Tuning an antibody against Killer suppression protein

The starting design is an antibody Fv, made of heavy-chain (HC) and light-chain (LC) variable domains, that sits over a loop and neighboring strands of the bacterial Killer suppression protein. All structures and binding outcomes here are computed predictions, not laboratory measurements. Residues are numbered sequentially along each chain, without an antibody numbering scheme.

Target: MEVLFATRKLQRRLNSMAELRKAYGDPMARKIALRLQQMSAARHLGDLRNLPGRWHELTGDLQDCLACDLAGPYRLIFRPTEESPPRSAGGGLDWSAVDSVTVTDIDDYH

Starting design: VH: QVQLVESGGGVVQPGRSLRLSCAASGFTFSKSFMHWVRQAPGKGLEWVAVISRNSGYTRYADSVRGRFTISRDNSKNTLFLQVTSLRAEDTAVYYCAKSLPGGEGGFGYWGQGTPVTVSS VL: DIQMTQSPSTLSASVGDRVTITCRASQSVSNLLAWYQQKPGKAPKLLIYKASSLQSGVPSRFSGSGSGTEFTLTISSLQPDDFATYYCQQSWRKPTFGQGTKVDIK

The predicted pose of the binder on its target:
Amino acid sequence: MEVLFATRKLQRRLNSMAELRKAYGDPMARKIALRLQQMSAARHLGDLRNLPGRWHELTGDLQDCLACDLAGPYRLIFRPTEESPPRSAGGGLDWSAVDSVTVTDIDDYH
Amino acid sequence: QVQLVESGGGVVQPGRSLRLSCAASGFTFSKSFMHWVRQAPGKGLEWVAVISRNSGYTRYADSVRGRFTISRDNSKNTLFLQVTSLRAEDTAVYYCAKSLPGGEGGFGYWGQGTPVTVSS
Amino acid sequence: DIQMTQSPSTLSASVGDRVTITCRASQSVSNLLAWYQQKPGKAPKLLIYKASSLQSGVPSRFSGSGSGTEFTLTISSLQPDDFATYYCQQSWRKPTFGQGTKVDIK
Repeated sequence: MEVLFATRKLQRRLNSMAELRKAYGDPMARKIALRLQQMSAARHLGDLRNLPGRWHELTGDLQDCLACDLAGPYRLIFRPTEESPPRSAGGGLDWSAVDSVTVTDIDDYH
Repeated sequence: QVQLVESGGGVVQPGRSLRLSCAASGFTFSKSFMHWVRQAPGKGLEWVAVISRNSGYTRYADSVRGRFTISRDNSKNTLFLQVTSLRAEDTAVYYCAKSLPGGEGGFGYWGQGTPVTVSS
Repeated sequence: DIQMTQSPSTLSASVGDRVTITCRASQSVSNLLAWYQQKPGKAPKLLIYKASSLQSGVPSRFSGSGSGTEFTLTISSLQPDDFATYYCQQSWRKPTFGQGTKVDIK
């Protein structure tokens, strides 16, 4: 699926292994590259739900966002690119209807 | 020691614009999610907007979407709210607020607010 | 959006009374519920977050309970300083606040 970046800084950092290593170090760089590849290879969010990486929706300050695990306590934070993405009957995201995402942050919420 | 100080409010006519500011100190501003919350005279609290640490994520209440823009300058420890096409129902005290760490919700720290009055 | 409904809207109580304020959500908000105290002319003050966690510096007579759709703020023994309006707020989706509960002393 389509993977976009919220800022030019994120786009530059996450667009090559050299920049990833420089910004985050080797263990993190490998995990970030793996997660981006999983996202790019998926047809929609539904393909990610059951993959390794604990893909899930967030709440609170990040209520429209999702996360997946990186190295240690760090997570890749992203959202549906569409401003008002489809919702399921339960009020959560309709994952099969989301085929474009925007990466917003890499963070440790400790 | 956490301190948030709003400014830029005033009395304006409908359709006009203001830029609200919030000066922050006593914490690492660049690592915090920041919010605007408003309160109309004699009314309850209404959340207005949120901005993430790097400005990569913003969201707005439906009542202000398309008219208000939240922004920040991390080099100056300052949060902004550009308010345009102002209406009478935008009359309120505008607070900036800092959420608790860890994304658990809850606005742990508030400024004292800046009043905006939209009057013909 | 998730609608938050507080009850009662106002109440009168005496110093020493046990006071209970209820907040109901239109859908489950898990435990992502906060309580605030606000006095006239002042900014809100956070009392409780995550339904039952006491914010630093808040007196232990304040407690919160509940999860899902039903939440309660309790003041075990009302003090003169507790005259205020109290708000609940959910963080499960876009933040929304209850309409407030004004606590007056008899």

HC F33 rests against D61 and L62 in the target loop, while HC H35 and S99 hydrogen-bond to D61. In CDR-H2, HC Y57 spans loop and strands, HC N54 bonds to the backbone of target T104, and HC R53 and R59 form salt bridges with target D107 and D64, respectively. The LC meets target T59 and G60. Each variant is built on the current lead, initially this design, and compared with it.

HC F33R puts arginine in place of the CDR-H1 ring lying against target D61 and L62. The variant comes out far behind in the prediction. It cannot be placed reliably on the target, so there are no new contacts to interpret. A long, charged chain may simply not fit, even beside an aspartate.

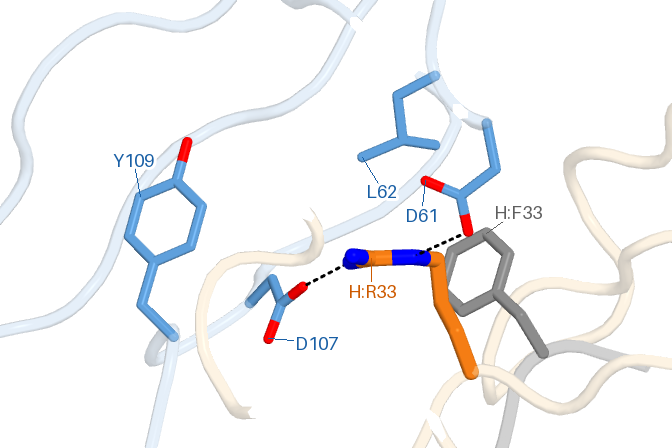
HC F33R, with the old side chain in gray, the new one in orange, and target D61, L62, D107 and Y109 in blue. Throughout, dashed lines are the polar contacts of just the one model drawn; the text follows the consensus of the predictions, so the two can differ.

HC F33H gives the same position, against target D61 and L62, a smaller, polar ring. The modelled interface improves greatly, and this becomes the current lead. Histidine keeps the packing, while HC R53 gains a salt bridge to target D105 and a hydrogen bond to the I106 backbone. The compact ring may let CDR-H2 settle more snugly against the strand.

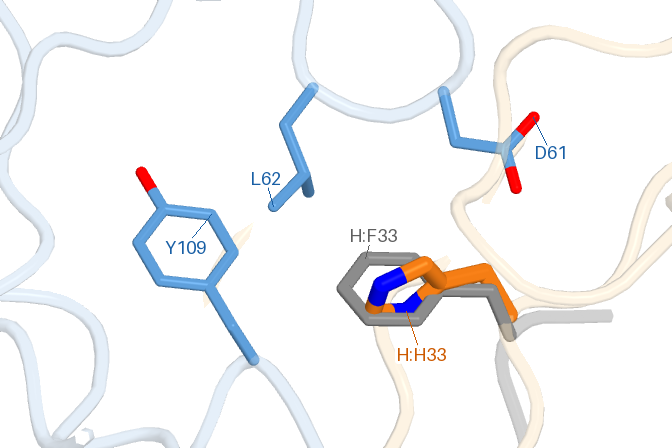
HC F33H beside target D61, L62 and Y109.

HC N54T replaces an asparagine that now hydrogen-bonds to target D105 as well as the T104 backbone. Predicted affinity is much lower. Threonine keeps the backbone bond but only packs against D105, and HC R59 loses its bond to the backbone of target E83. A shorter, branched side chain may shift how CDR-H2 sits.

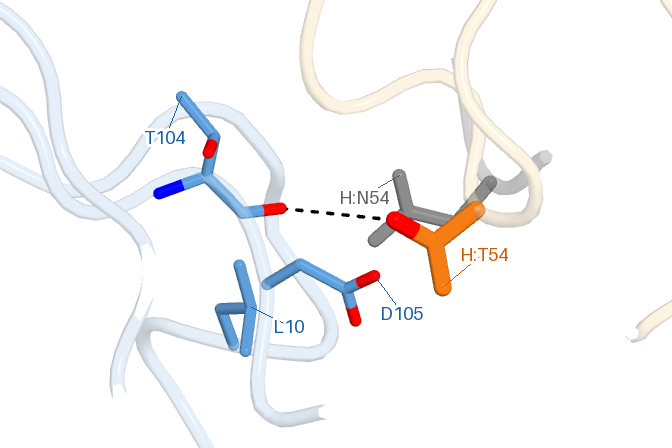
HC N54T near target L10, T104 and D105.

In CDR-H3, HC E104N exchanges a glutamate that hydrogen-bonds to target T59 for a shorter, neutral amide. The substitution is predicted to be harmless but brings no gain, so it is not kept. Asparagine finds no lasting partner, suggesting that the original bond contributes little.

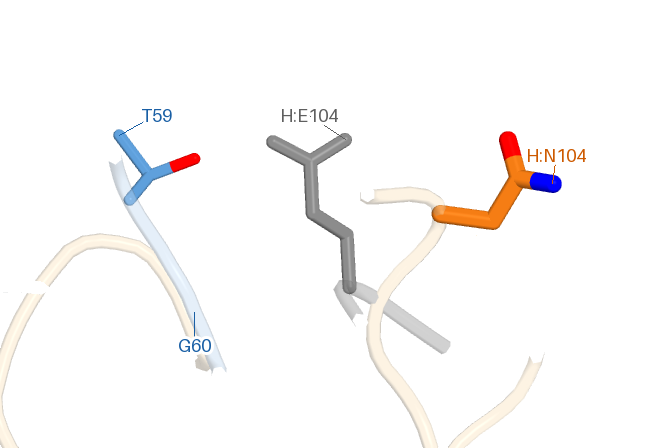
HC E104N with target T59 and G60.

LC W92K swaps the CDR-L3 tryptophan resting on target T59 for lysine. It is computed to be favorable and joins the current lead. Lysine merely grazes target T59 and Q63, so the contacts do not explain the gain. A positive charge may suit a target loop carrying D61 and D64.

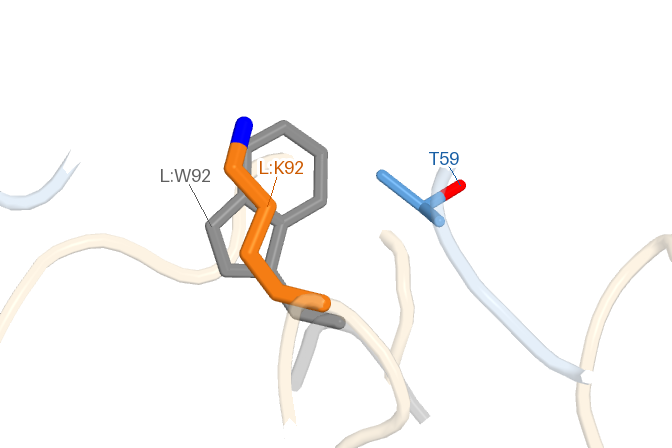
LC W92K next to target T59.

HC Y57F removes the hydroxyl from a tyrosine that lies against target L62, C65, R79 and T104 and hydrogen-bonds to the backbone and side chain of Q63. Predicted affinity is essentially unchanged, and tyrosine stays. Phenylalanine preserves the packing, although the Q63 bonds disappear, as does the salt bridge from HC R59 to target D64. The ring seems to matter more than its hydroxyl.

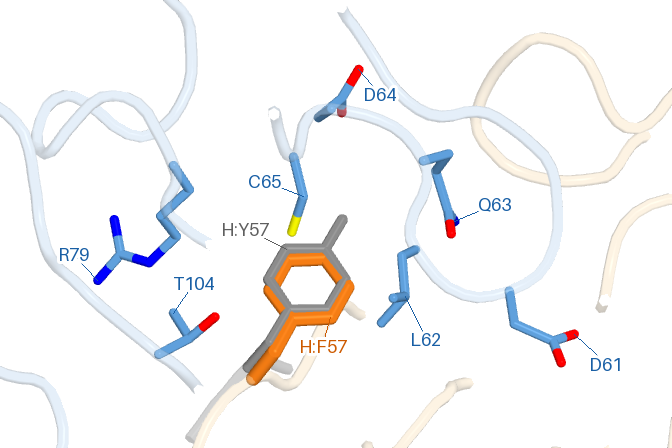
HC Y57F among target L62, Q63, C65, R79 and T104.

HC H33F restores phenylalanine where histidine touches target D61 and L62. The modelled interface deteriorates sharply. The ring meets the same residues, but HC R53 loses its links to target D105 and I106. This mirrors the earlier exchange and supports the idea that histidine acts indirectly, through the seating of CDR-H2.

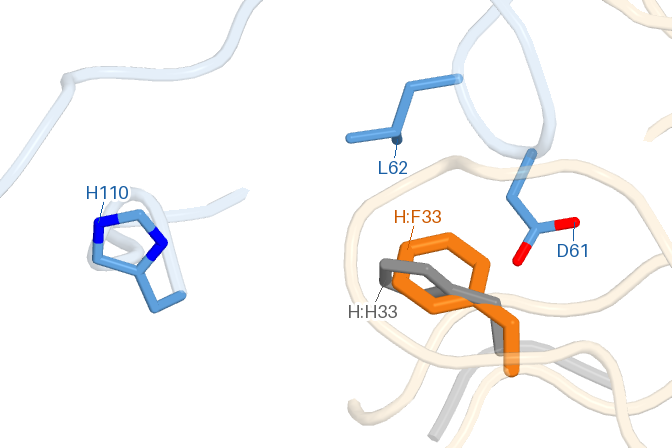
HC H33F beside target D61, L62 and H110.

HC Y57S/R59K changes both the tyrosine covering target L62, C65, R79 and T104 and the arginine paired with target D64 and E83. Together they are predicted to be very harmful. Serine only brushes C65 and R79, while lysine keeps the D64 salt bridge, loses E83 and leans on Q63. New contacts from HC G56 to target R79 and LC K94 to target Q63 do not compensate. Lost ring packing is a likely cause, though this variant cannot separate the substitutions.

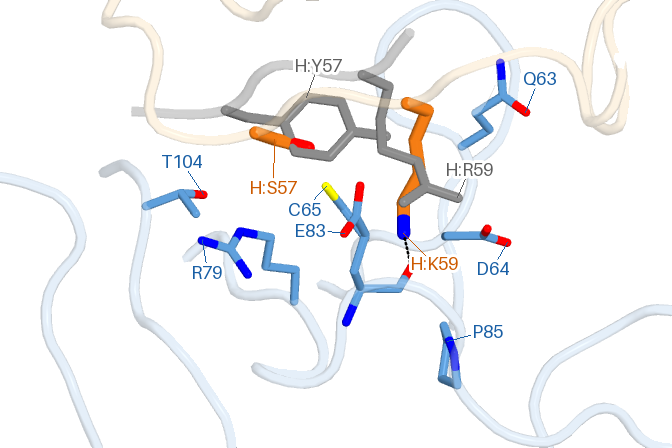
HC Y57S/R59K with target Q63, D64, C65, R79, E83 and T104.

HC Y57N alone places a small amide where the tyrosine covers that patch and bonds to target Q63. This variant falls far behind the current lead in the prediction. Asparagine hardly reaches target C65, R79 and T104, and leaves L62 and Q63 altogether. Polarity apparently cannot stand in for a broad packing surface.

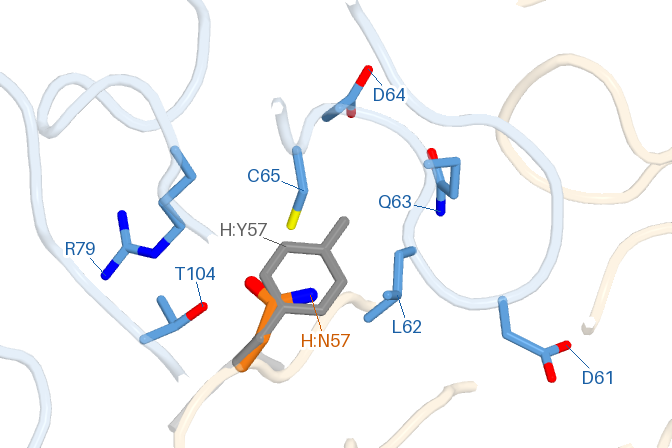
HC Y57N among target L62, Q63, C65, R79 and T104.

HC S52V adds nonpolar bulk at a CDR-H2 serine in faint contact with target L62. The change is computed to be strongly unfavorable. Valine packs against L62, and LC R93 reaches target Q63, but HC Y57 loses both L62 and its bond to the Q63 backbone. HC N54 also lets go of the target T104 backbone. Valine probably makes its contact by crowding out its neighbors.

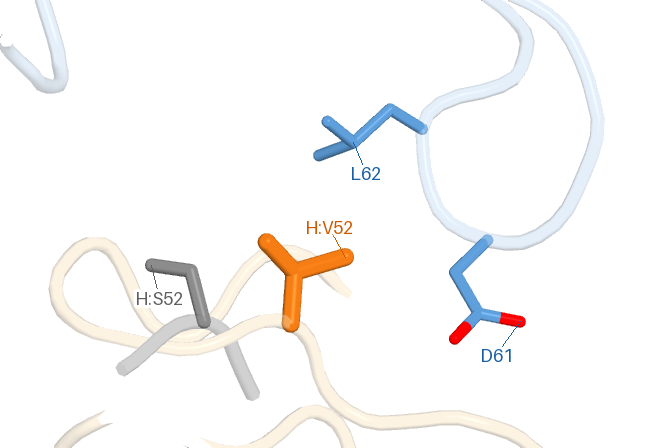
HC S52V next to target D61 and L62.

HC N54H puts a ring in place of the amide that bonds to the target T104 backbone and rests on D105. Predicted affinity is lower. Histidine trades the backbone bond for one to D105. Although HC Y57 gains contact with target D64, it loses its Q63 backbone bond, and HC R53 releases target D105 and I106. The ring may be too bulky to preserve this arrangement.

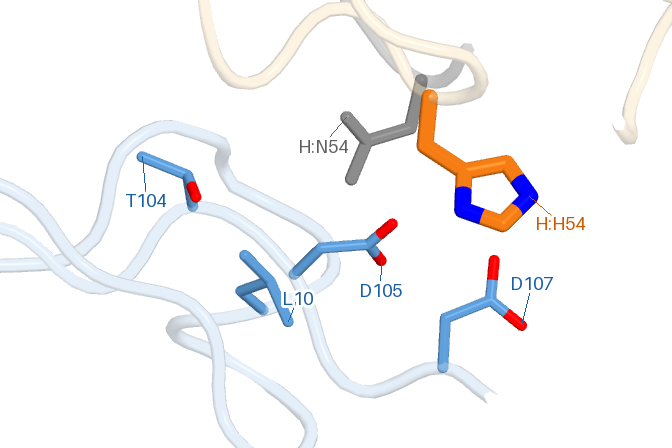
HC N54H near target L10, T104, D105 and D107.

HC P101K/G103L alters CDR-H3, where the proline has no persistent target contact and the glycine just skims target D61. The pair comes out ahead in the prediction, and both enter the current lead. Leucine nestles against target L58, L62 and Y109 and makes a backbone hydrogen bond to T59. HC G102 gains a backbone-to-backbone bond with target D61, though HC R59 now approaches the like-charged target R87. Covering nonpolar surface plausibly explains the gain. Lysine has no stable partner, but removing proline could reshape the loop, so neither substitution can take sole credit.

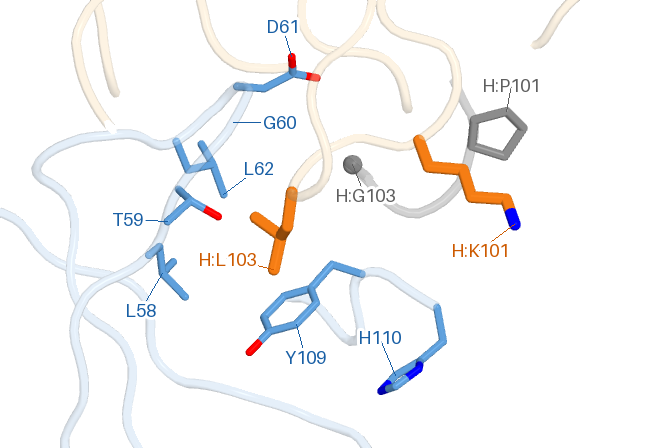
HC P101K/G103L with target L58, T59, D61, L62 and Y109.

HC L103Y/LC R93H replaces the leucine on target L58, L62 and Y109, along with an arginine that bonds to the target G91 backbone near the positive R87. The modelled interface deteriorates. Tyrosine retains the backbone bond to target T59 but loses the packing, and histidine only grazes target Q63, R87 and G91. Tyrosine may fit the patch poorly, or the lost G91 bond may outweigh any relief of charge repulsion.

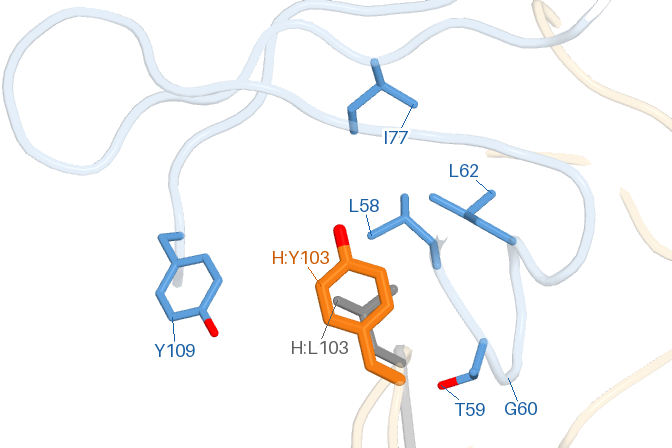
HC L103Y beside target L58, T59, L62 and Y109.

HC Y57K substitutes a flexible, charged chain for the ring on target L62, C65, R79 and T104. It is predicted to be harmful. Lysine still packs against C65 and T104 and bonds to the target backbone at D61 and Q63, but gives up L62 and R79. Its long carbon chain may replace part of the ring's surface, which would explain a milder setback than with asparagine.

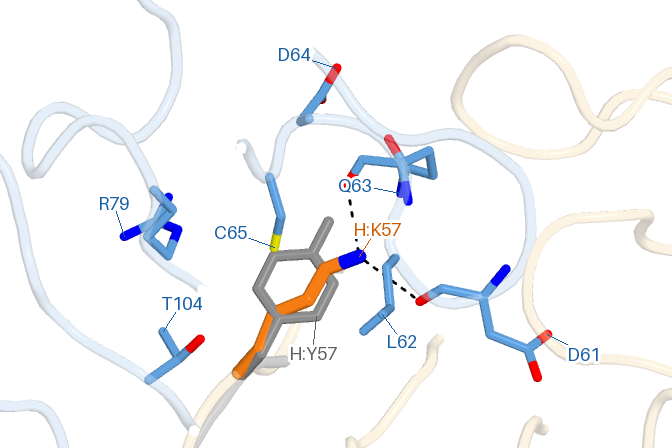
HC Y57K among target D61, L62, Q63, C65, R79 and T104.

HC N54S shortens the residue that hydrogen-bonds to the target T104 backbone. Predicted affinity is far lower. Serine keeps that bond, yet HC R53 loses its salt bridge to target D105, and the separation of HC R59 from target R87 does not make up for it. As with threonine, the backbone bond seems insufficient without asparagine's particular length and shape.

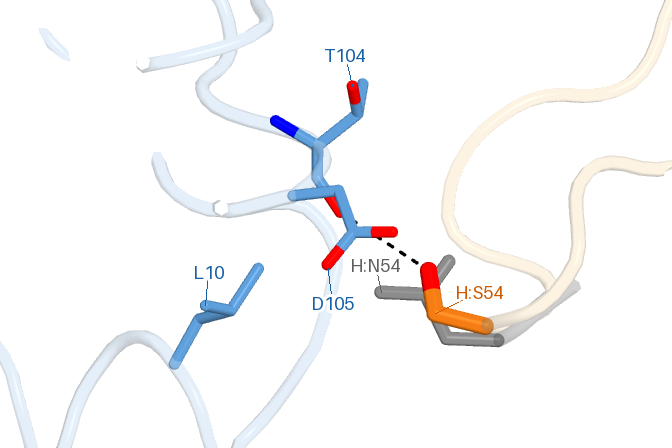
HC N54S near target L10, T104 and D105.

The best design overall carries HC F33H/P101K/G103L and LC W92K. It comes out far ahead of the starting design in the prediction, with a confidently modelled interface.

Final design: VH: QVQLVESGGGVVQPGRSLRLSCAASGFTFSKSHMHWVRQAPGKGLEWVAVISRNSGYTRYADSVRGRFTISRDNSKNTLFLQVTSLRAEDTAVYYCAKSLKGLEGGFGYWGQGTPVTVSS VL: DIQMTQSPSTLSASVGDRVTITCRASQSVSNLLAWYQQKPGKAPKLLIYKASSLQSGVPSRFSGSGSGTEFTLTISSLQPDDFATYYCQQSKRKPTFGQGTKVDIK

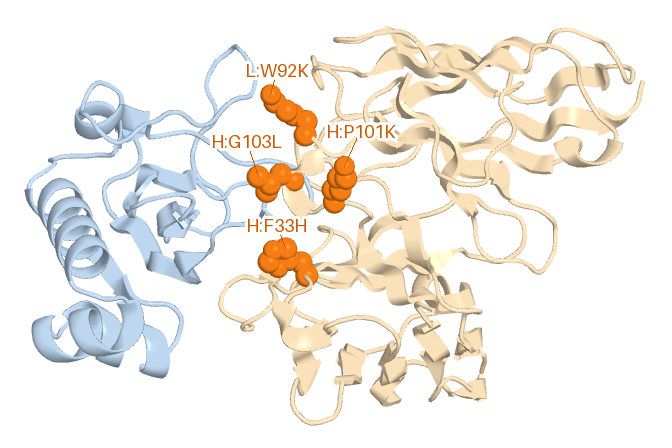
The whole final complex, with the target in pale blue, the binder in pale orange and the side chains that differ from the start as orange spheres.

The predictions favor a binder that holds both the target loop from L58 to C65 and the strand from T104 to D107. At the loop, they favor histidine at HC 33, with HC H35 and S99 bonding to target D61, and an aromatic ring, tyrosine or phenylalanine, at HC 57. At the strand, they favor asparagine at HC 54, with HC R53 placed to pair with target D105 and D107. They also favor leucine at HC 103 over target L58, L62 and Y109, introduced together with lysine at HC 101, and lysine rather than tryptophan at LC 92.

They disfavor arginine or phenylalanine at HC 33, valine's added bulk at HC 52, threonine, serine or histidine at HC 54, loss of the ring at HC 57, and the combination HC L103Y/LC R93H. In these models, a substitution is best judged by what happens to its neighbors' contacts as well as its own.